# Designing a nanobody against the ATP synthase epsilon chain

The target is the epsilon chain of ATP synthase from Clostridiaceae, a small subunit of the enzyme that makes ATP.

Target sequence: MANNIKLSILTPQKTFYVGDVKEIITRTVEGEIGILPNHTDLVAFLTPTETILVEEDGSRKKVFTSTGILNVGESEVSFMCDASEWPDEIDIQRAETAKERAEKRLKTSNNIDVKRAELSLSRALARIKTKND

The binder is a nanobody, numbered sequentially rather than by an antibody scheme.

Starting sequence: QVQLQESGGGLVQPGGSLRLSCAASGDFSRVALVGWYRQAPGHQRELVAVKFRRGIIFYTESVKGRFTISRDNARKMVYLQMNSLKPEDTAVYYCNAVYDSSGRPPDDNNDYWGQGTQVTVSS

Modelled complex:
Amino acid sequence: MANNIKLSILTPQKTFYVGDVKEIITRTVEGEIGILPNHTDLVAFLTPTETILVEEDGSRKKVFTSTGILNVGESEVSFMCDASEWPDEIDIQRAETAKERAEKRLKTSNNIDVKRAELSLSRALARIKTKND
Amino acid sequence: QVQLQESGGGLVQPGGSLRLSCAASGDFSRVALVGWYRQAPGHQRELVAVKFRRGIIFYTESVKGRFTISRDNARKMVYLQMNSLKPEDTAVYYCNAVYDSSGRPPDDNNDYWGQGTQVTVSS
Repeated sequence: MANNIKLSILTPQKTFYVGDVKEIITRTVEGEIGILPNHTDLVAFLTPTETILVEEDGSRKKVFTSTGILNVGESEVSFMCDASEWPDEIDIQRAETAKERAEKRLKTSNNIDVKRAELSLSRALARIKTKND
Repeated sequence: QVQLQESGGGLVQPGGSLRLSCAASGDFSRVALVGWYRQAPGHQRELVAVKFRRGIIFYTESVKGRFTISRDNARKMVYLQMNSLKPEDTAVYYCNAVYDSSGRPPDDNNDYWGQGTQVTVSS
């Protein structure tokens, strides 16, 4: 019985995580997704979120993952994301400041900058949740 | 611990080929993922290719079809075959090896790097 997922989380600068997990909870443009072993093949776009990794011993690791591409295969999953951060790597003051700036822009903008501000807000909220959760 | 040493870089004309080699010493059996990164002057180091011990391979888009990563566990070697080289491939190339992250504290260092080898593609 195949009981584990071979997971890699890659960023342009390094391999952030490589290992075996039982479950991955993350977020795509289609919404939140839970991935178990033998999940149907899938390619999706990631959105900024707290990603939860459930390891073999049942322990949970929390990681911020940004926009990118999620590839799900047989018992293999890869994240190719723009950034990934452990809770200890997150600067909460910067994340709160980024949240406030994005919220202000959304109140005053009616143009293409709205989408950029929404993404900035999403990243900030995901970082805050990952740090505080 | 694993130590990595690259070789095989050099000066080559556009369209040429080079094979980079990376010799590992130490505990190579624990290496879950091997990779090659590159850094051009004035740029951040960027991913070129990675290979899981069990077969997944990823290449950055600019090198697909031209570069091939491979791993020889018996000889403790990682290779990067580079064909159809372009001036844009000029960089210092670094070998990377990563131990399994499972069960390790998040801030433990589990990746290892060589010192790099220069590849220059110029007419």

The site on the target consists mostly of strands, including Lys6 to Ser8, Leu10, Thr15, Val18 to Asp20, Asn71, Glu76 to Ser78 and Met80, with a few neighbouring loop residues. All structures and effects described here come from computation, not experiment. Each trial mutates the reference, meaning the best design so far, and is compared with it.

## 1. N96H + S102T

Does N96H + S102T leave the predicted affinity intact?

Result: No, it drops sharply. In the reference's CDR3, Asn96 grazes target Thr15, and Ser102 hydrogen-bonds to the backbone of target Asp20. The variant cannot be placed reliably on the target. Both replacements add bulk, but neither can be blamed individually.

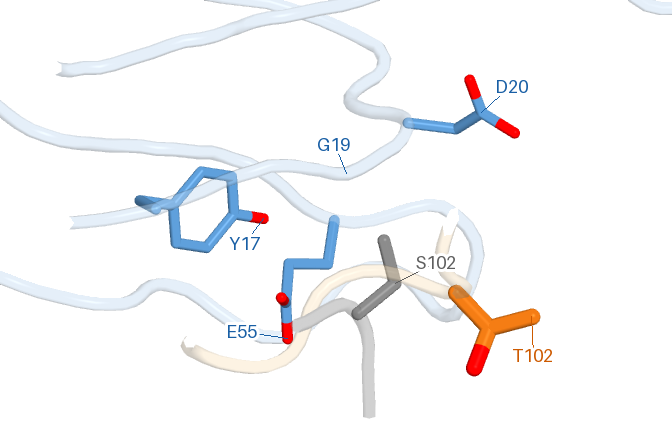
S102T near target Tyr17, Gly19, Asp20 and Glu55, with the old side chain gray, the new one orange and target residues blue. These views use one predicted model apiece and draw its polar contacts as dashes; only those that persist from model to model count as bonds in the text.

## 2. G103S

Which better describes G103S in the prediction: a stronger binder than the reference, or a weaker one?

Result: A weaker one. The backbone of CDR3 Gly103 hydrogen-bonds to target Glu55, whereas serine only brushes target Tyr17 and Val18. The binder's CDR1 also loses contact with target Thr15 and Val18, although CDR2 gains some elsewhere. The loop may need a backbone shape that glycine adopts most easily.

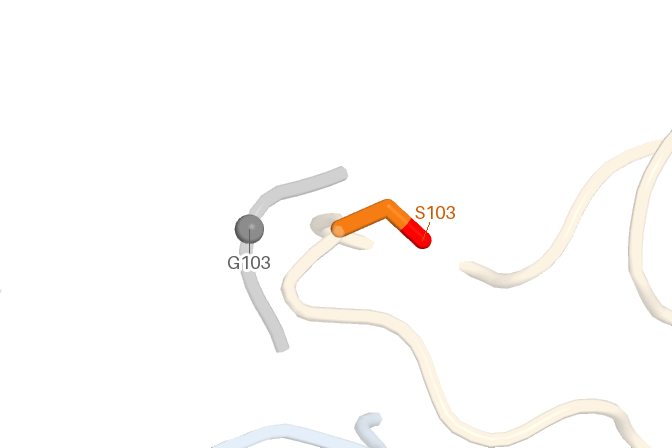
G103S, with the old binder laid onto the new pose and no target residue near enough to draw.

## 3. S102N

Is S102N predicted to improve on the reference?

Result: Yes, it is an improvement. Serine's hydrogen bond to target Asp20 gives way to a backbone-to-backbone bond between Asn102 and target Val18. Binder Val50 and Phe52 gain contact with target Leu10, while CDR1 loses its contacts with Thr15 and Val18. Because the new bond uses the backbone, asparagine may help by shaping the loop. S102N is carried forward.

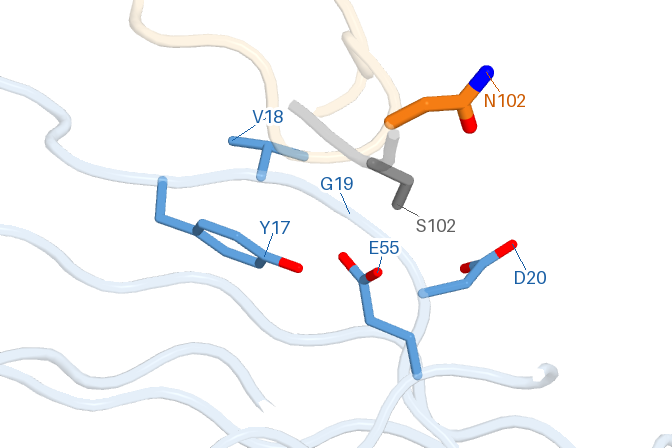
S102N beside target Tyr17, Val18, Gly19, Asp20 and Glu55.

## 4. N102F

Judge N102F: does predicted binding drop?

Result: Yes, steeply. Asn102 pairs its backbone with target Val18, but with phenylalanine there, no dependable binding arrangement emerges. A large, nonpolar ring probably fits poorly where CDR3 runs close to the target strand.

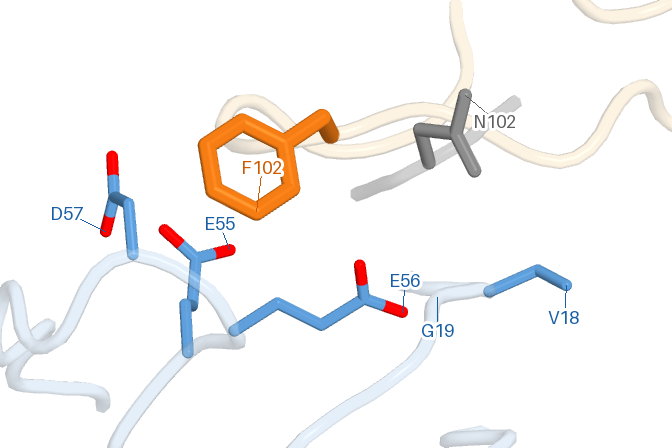
N102F with target Val18, Gly19, Glu55, Glu56 and Asp57.

## 5. F58D + Y99P

Does F58D + Y99P impair predicted binding?

Result: Yes, severely. CDR2 Phe58 rests against target Asn71, Ser78 and Met80, and CDR3 Tyr99 lightly touches target Val18. The variant's position on the target is uncertain. Short, charged aspartate gives up the ring's surface, and proline restricts the backbone, so either or both could be responsible.

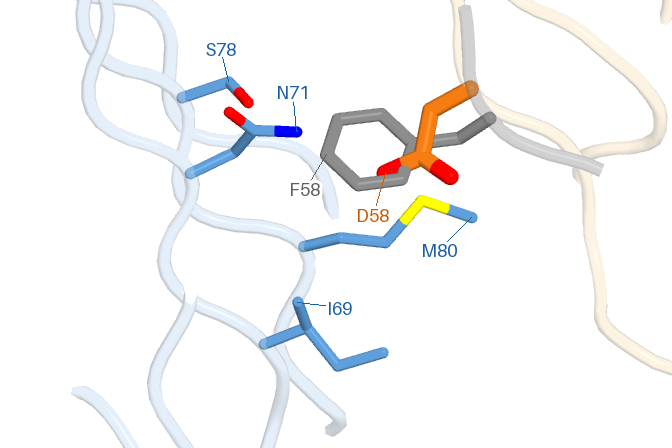
F58D near target Ile69, Asn71, Ser78 and Met80.

## 6. P106D

Does P106D leave the predicted affinity intact?

Result: Yes, it is about the same. CDR3 Pro106 lies against target Thr15 and Phe16, while aspartate instead forms a salt bridge with target Lys14. New hydrogen bonds appear elsewhere, but binder Leu47 loses contact with target Met80. The polar gains seem to offset the lost packing, and the reference keeps proline.

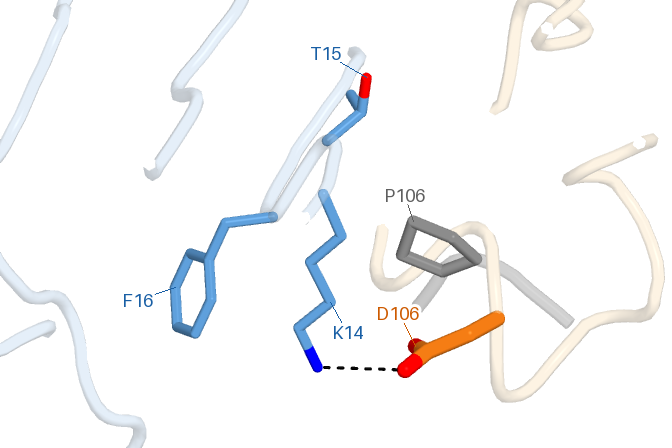
P106D beside target Lys14, Thr15 and Phe16.

## 7. G103I

Is G103I expected to be a stronger binder than the reference, or a weaker one?

Result: A much weaker one. Binder Gly103 now makes a backbone-to-backbone hydrogen bond with target Val18, and the isoleucine variant finds no convincing placement. Together with the serine result, this suggests that the position has little tolerance for a side chain, especially a branched one.

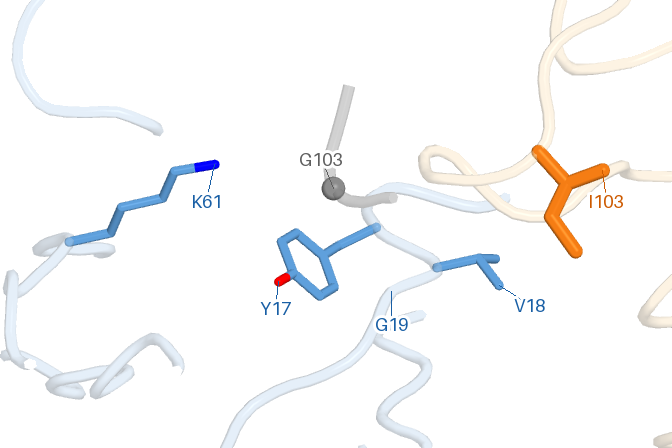
G103I laid onto the earlier design's pose, with target Tyr17, Val18, Gly19 and Lys61.

## 8. G103P + P105L

Is G103P + P105L predicted to improve on the reference?

Result: No, it is a large step backward. In the reference, Gly103 bonds to the backbone of target Val18, while Pro105 has no consistent partner. The variant cannot be positioned with confidence. Proline lacks glycine's flexibility and backbone NH, which fits the earlier losses at 103, but P105L may also contribute.

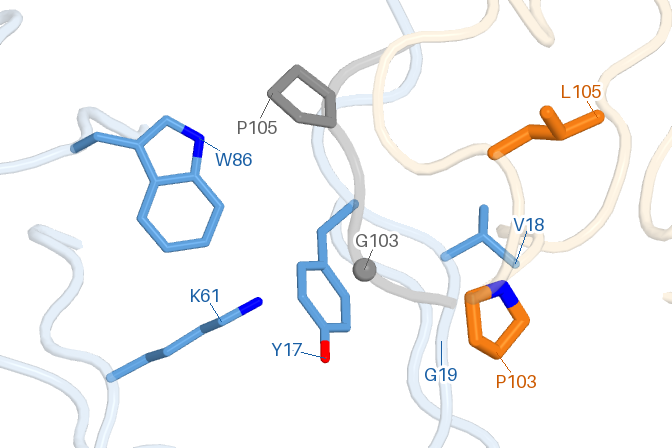
G103P + P105L laid onto the earlier design's pose, with target Tyr17, Val18, Gly19, Lys61 and Trp86.

## 9. D100A

Judge D100A: does predicted binding drop?

Result: No, it climbs. CDR3 Asp100 touches target Val18 but also brings a negative charge close to target Asp20. Alanine keeps the Val18 contact and removes the likely repulsion, which plausibly explains the gain. Binder Phe52 shifts from target Leu10 and Ser78 to Lys6 and Leu7, and binder Ile56 reaches target Val77. D100A joins the reference.

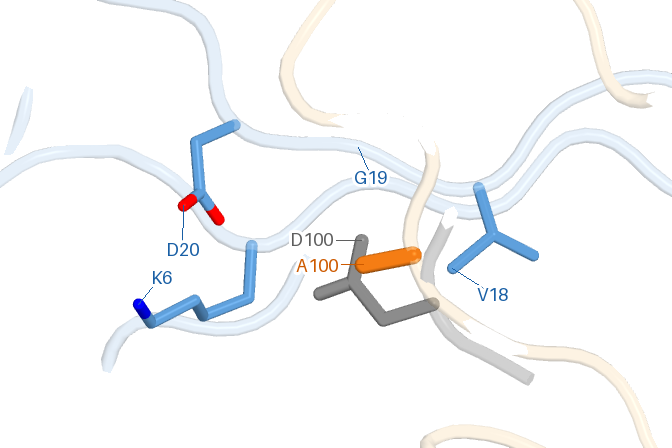
D100A with target Lys6, Val18, Gly19 and Asp20.

## 10. N102S

Does N102S, which restores the starting residue, impair predicted binding?

Result: Yes, greatly. Binder Asn102 now only skims target Val18, Gly19 and Asp20, and serine makes similarly faint contacts. Binder Phe52 loses target Leu7, and binder Ile56 loses target Ser78 while gaining a backbone bond to Glu76. These small changes do not explain so large a loss, though the preference for asparagine agrees with trial 3.

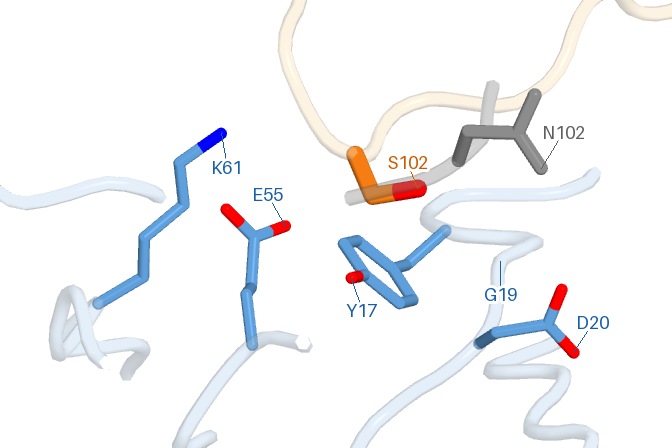
N102S near target Tyr17, Gly19, Asp20, Glu55 and Lys61.

## 11. F58E

Does F58E leave the predicted affinity intact?

Result: Yes, it is essentially unchanged. Binder Phe58 sits against target Met80. Glutamate keeps that contact, adds one with target Leu10 and hydrogen-bonds to target Asn71. The new bond may just repay the cost of partly burying a charge. The reference retains phenylalanine.

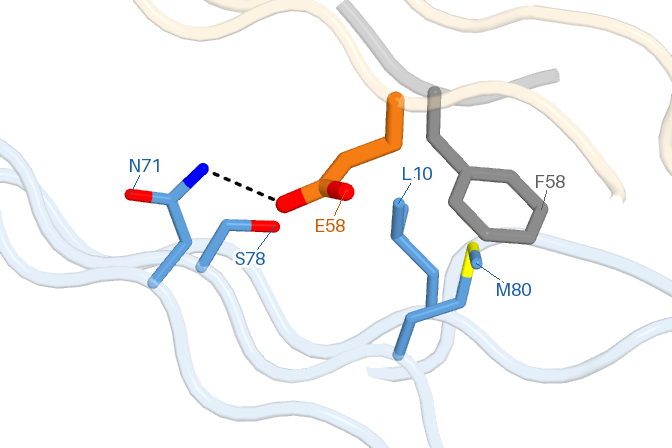
F58E among target Leu10, Asn71, Ser78 and Met80.

## 12. P105V

Is P105V expected to be a stronger binder than the reference, or a weaker one?

Result: A weaker one. CDR3 Pro105 leans on target Trp86. Valine instead lies along target Thr15 to Val18 and pairs with the backbone of Phe16. Meanwhile, CDR2 trades target Lys6, Leu7 and Val77 for Leu10 and Ser78. The added local contacts do not account for the decline, so losing proline's rigidity may matter more.

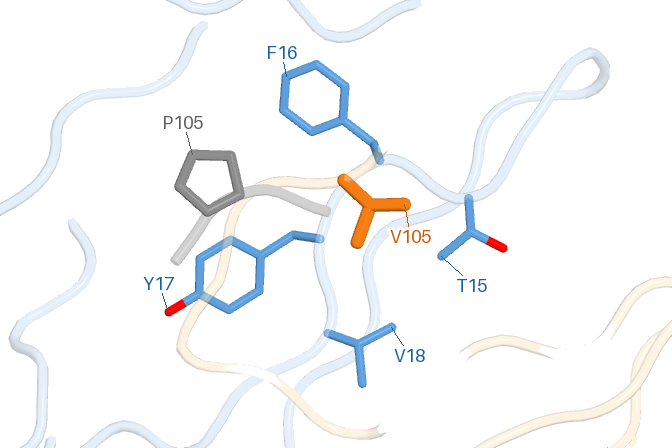
P105V, with the old binder laid onto the new pose, beside target Thr15, Phe16, Tyr17 and Val18.

## 13. G55R + F58E

Is G55R + F58E predicted to improve on the reference?

Result: Yes, it is a step forward. CDR2 Gly55 hardly reaches target Glu76. Arginine lies against both Glu74 and Glu76, forming a salt bridge with Glu74 and a bond from its own backbone to Glu76. Binder Glu58 keeps the target Met80 contact, adds Leu10, and hydrogen-bonds to Asn71 and Ser78.

Since F58E alone makes little difference, the gain points to Arg55 complementing this acidic patch, although the two may cooperate. Both mutations are carried forward.

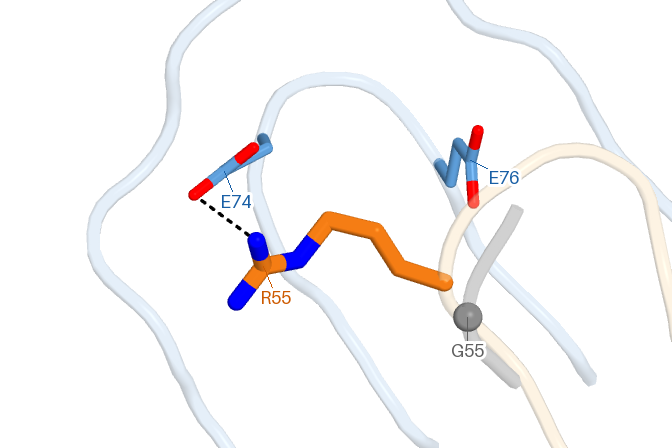
G55R beside target Glu74 and Glu76.

## 14. N110T

Judge N110T: does predicted binding drop?

Result: No, it holds steady. Neither asparagine nor threonine at this CDR3 position makes lasting contact with the target, which probably explains the tolerance. Binder Pro105 and Pro106 pick up contacts with target Trp86, Phe16 and Tyr17, without clear benefit. The reference stays as it is.

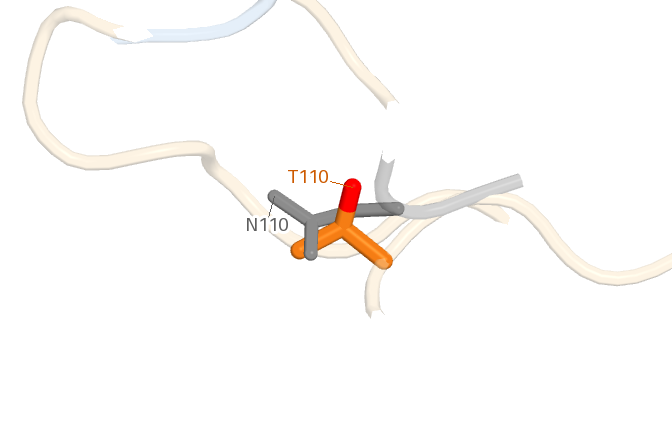
N110T, with no target residue close enough to draw.

## 15. N110T + D111E

Does N110T + D111E impair predicted binding?

Result: No, it remains about equal. Binder position 110 still has no regular partner, and lengthening CDR3 Asp111 to glutamate adds only a glancing touch on target Thr15. Binder Pro106 also gains Thr15, while binder Tyr37 loses target Gln13 and binder Glu58 loses its bond to target Asn71. These conservative mutations appear peripheral, and neither is kept.

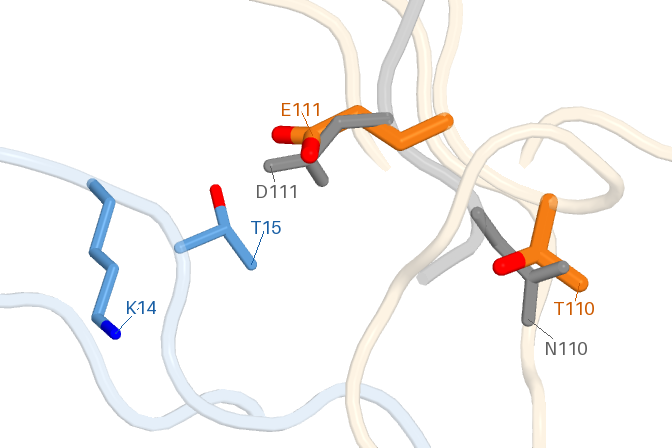
N110T + D111E with target Lys14 and Thr15.

## 16. R53G

Does R53G leave the predicted affinity intact?

Result: Yes, it hardly moves. CDR2 Arg53 rests against target Lys6, putting two positive charges close together. Glycine removes both the contact and the likely repulsion, and only grazes target Glu76. The two effects may cancel, and the reference keeps arginine.

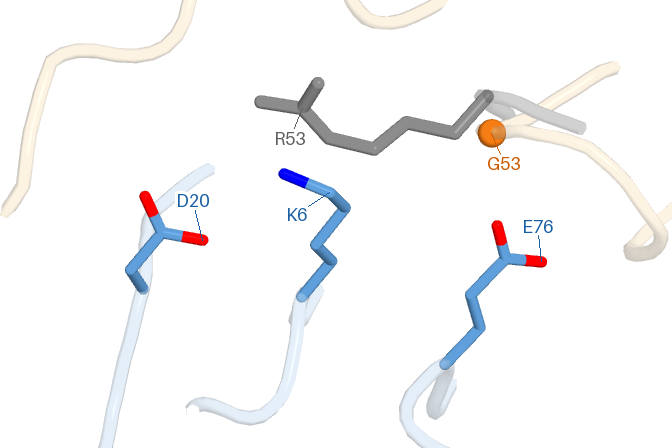
R53G near target Lys6, Asp20 and Glu76.

## What the target wants from a binder

The best design is the trial 13 variant, carrying G55R + F58E + D100A + S102N. It is predicted to bind far better than the starting nanobody, and its interface is modelled with confidence.

Final sequence: QVQLQESGGGLVQPGGSLRLSCAASGDFSRVALVGWYRQAPGHQRELVAVKFRRRIIEYTESVKGRFTISRDNARKMVYLQMNSLKPEDTAVYYCNAVYASNGRPPDDNNDYWGQGTQVTVSS

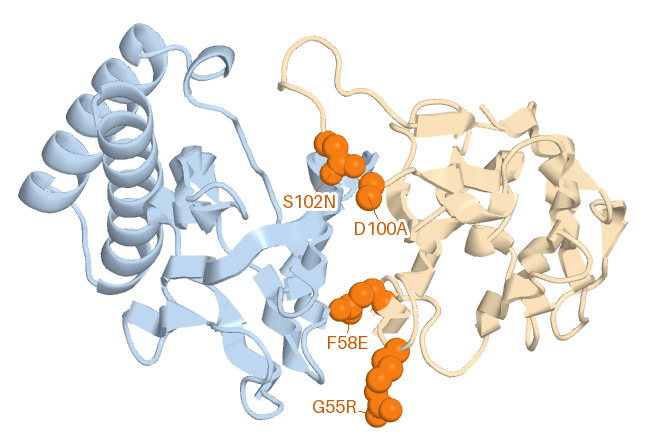
The final complex, with the target pale blue, the binder pale orange and the side chains that differ from the start as orange spheres.

The predictions favor hydrophobic side chains across the target's strands. Binder Leu33, Val98 and Ala100 cover target Val18, binder Leu47 and Val50 meet Leu10, Phe52 spans Lys6 to Ser8, and Ile56 spans Glu76 to Ser78. Binder Tyr37 adds contact with target Gln13 and Lys14. Backbone hydrogen bonds join binder Leu47 to target Pro12 and binder Ser101 to target Val18. Apart from Ala100, these positions are untested by mutation.

Around this core, the predictions favor matching the target's charges: arginine at binder position 55, facing Glu74 and Glu76, and a small neutral residue at 100, near Asp20. Binder position 58 accepts phenylalanine or a glutamate that reaches target Asn71 and Ser78. Positions 53, 106, 110 and 111 tolerate the replacements tried.

In CDR3, the predictions favor Asn102, Gly103 and Pro105, probably for the loop shape they support, since none is a main contact in the final model. They disfavor serine or phenylalanine at 102, a side chain at 103, valine at 105, and an acidic residue at 100 beside target Asp20.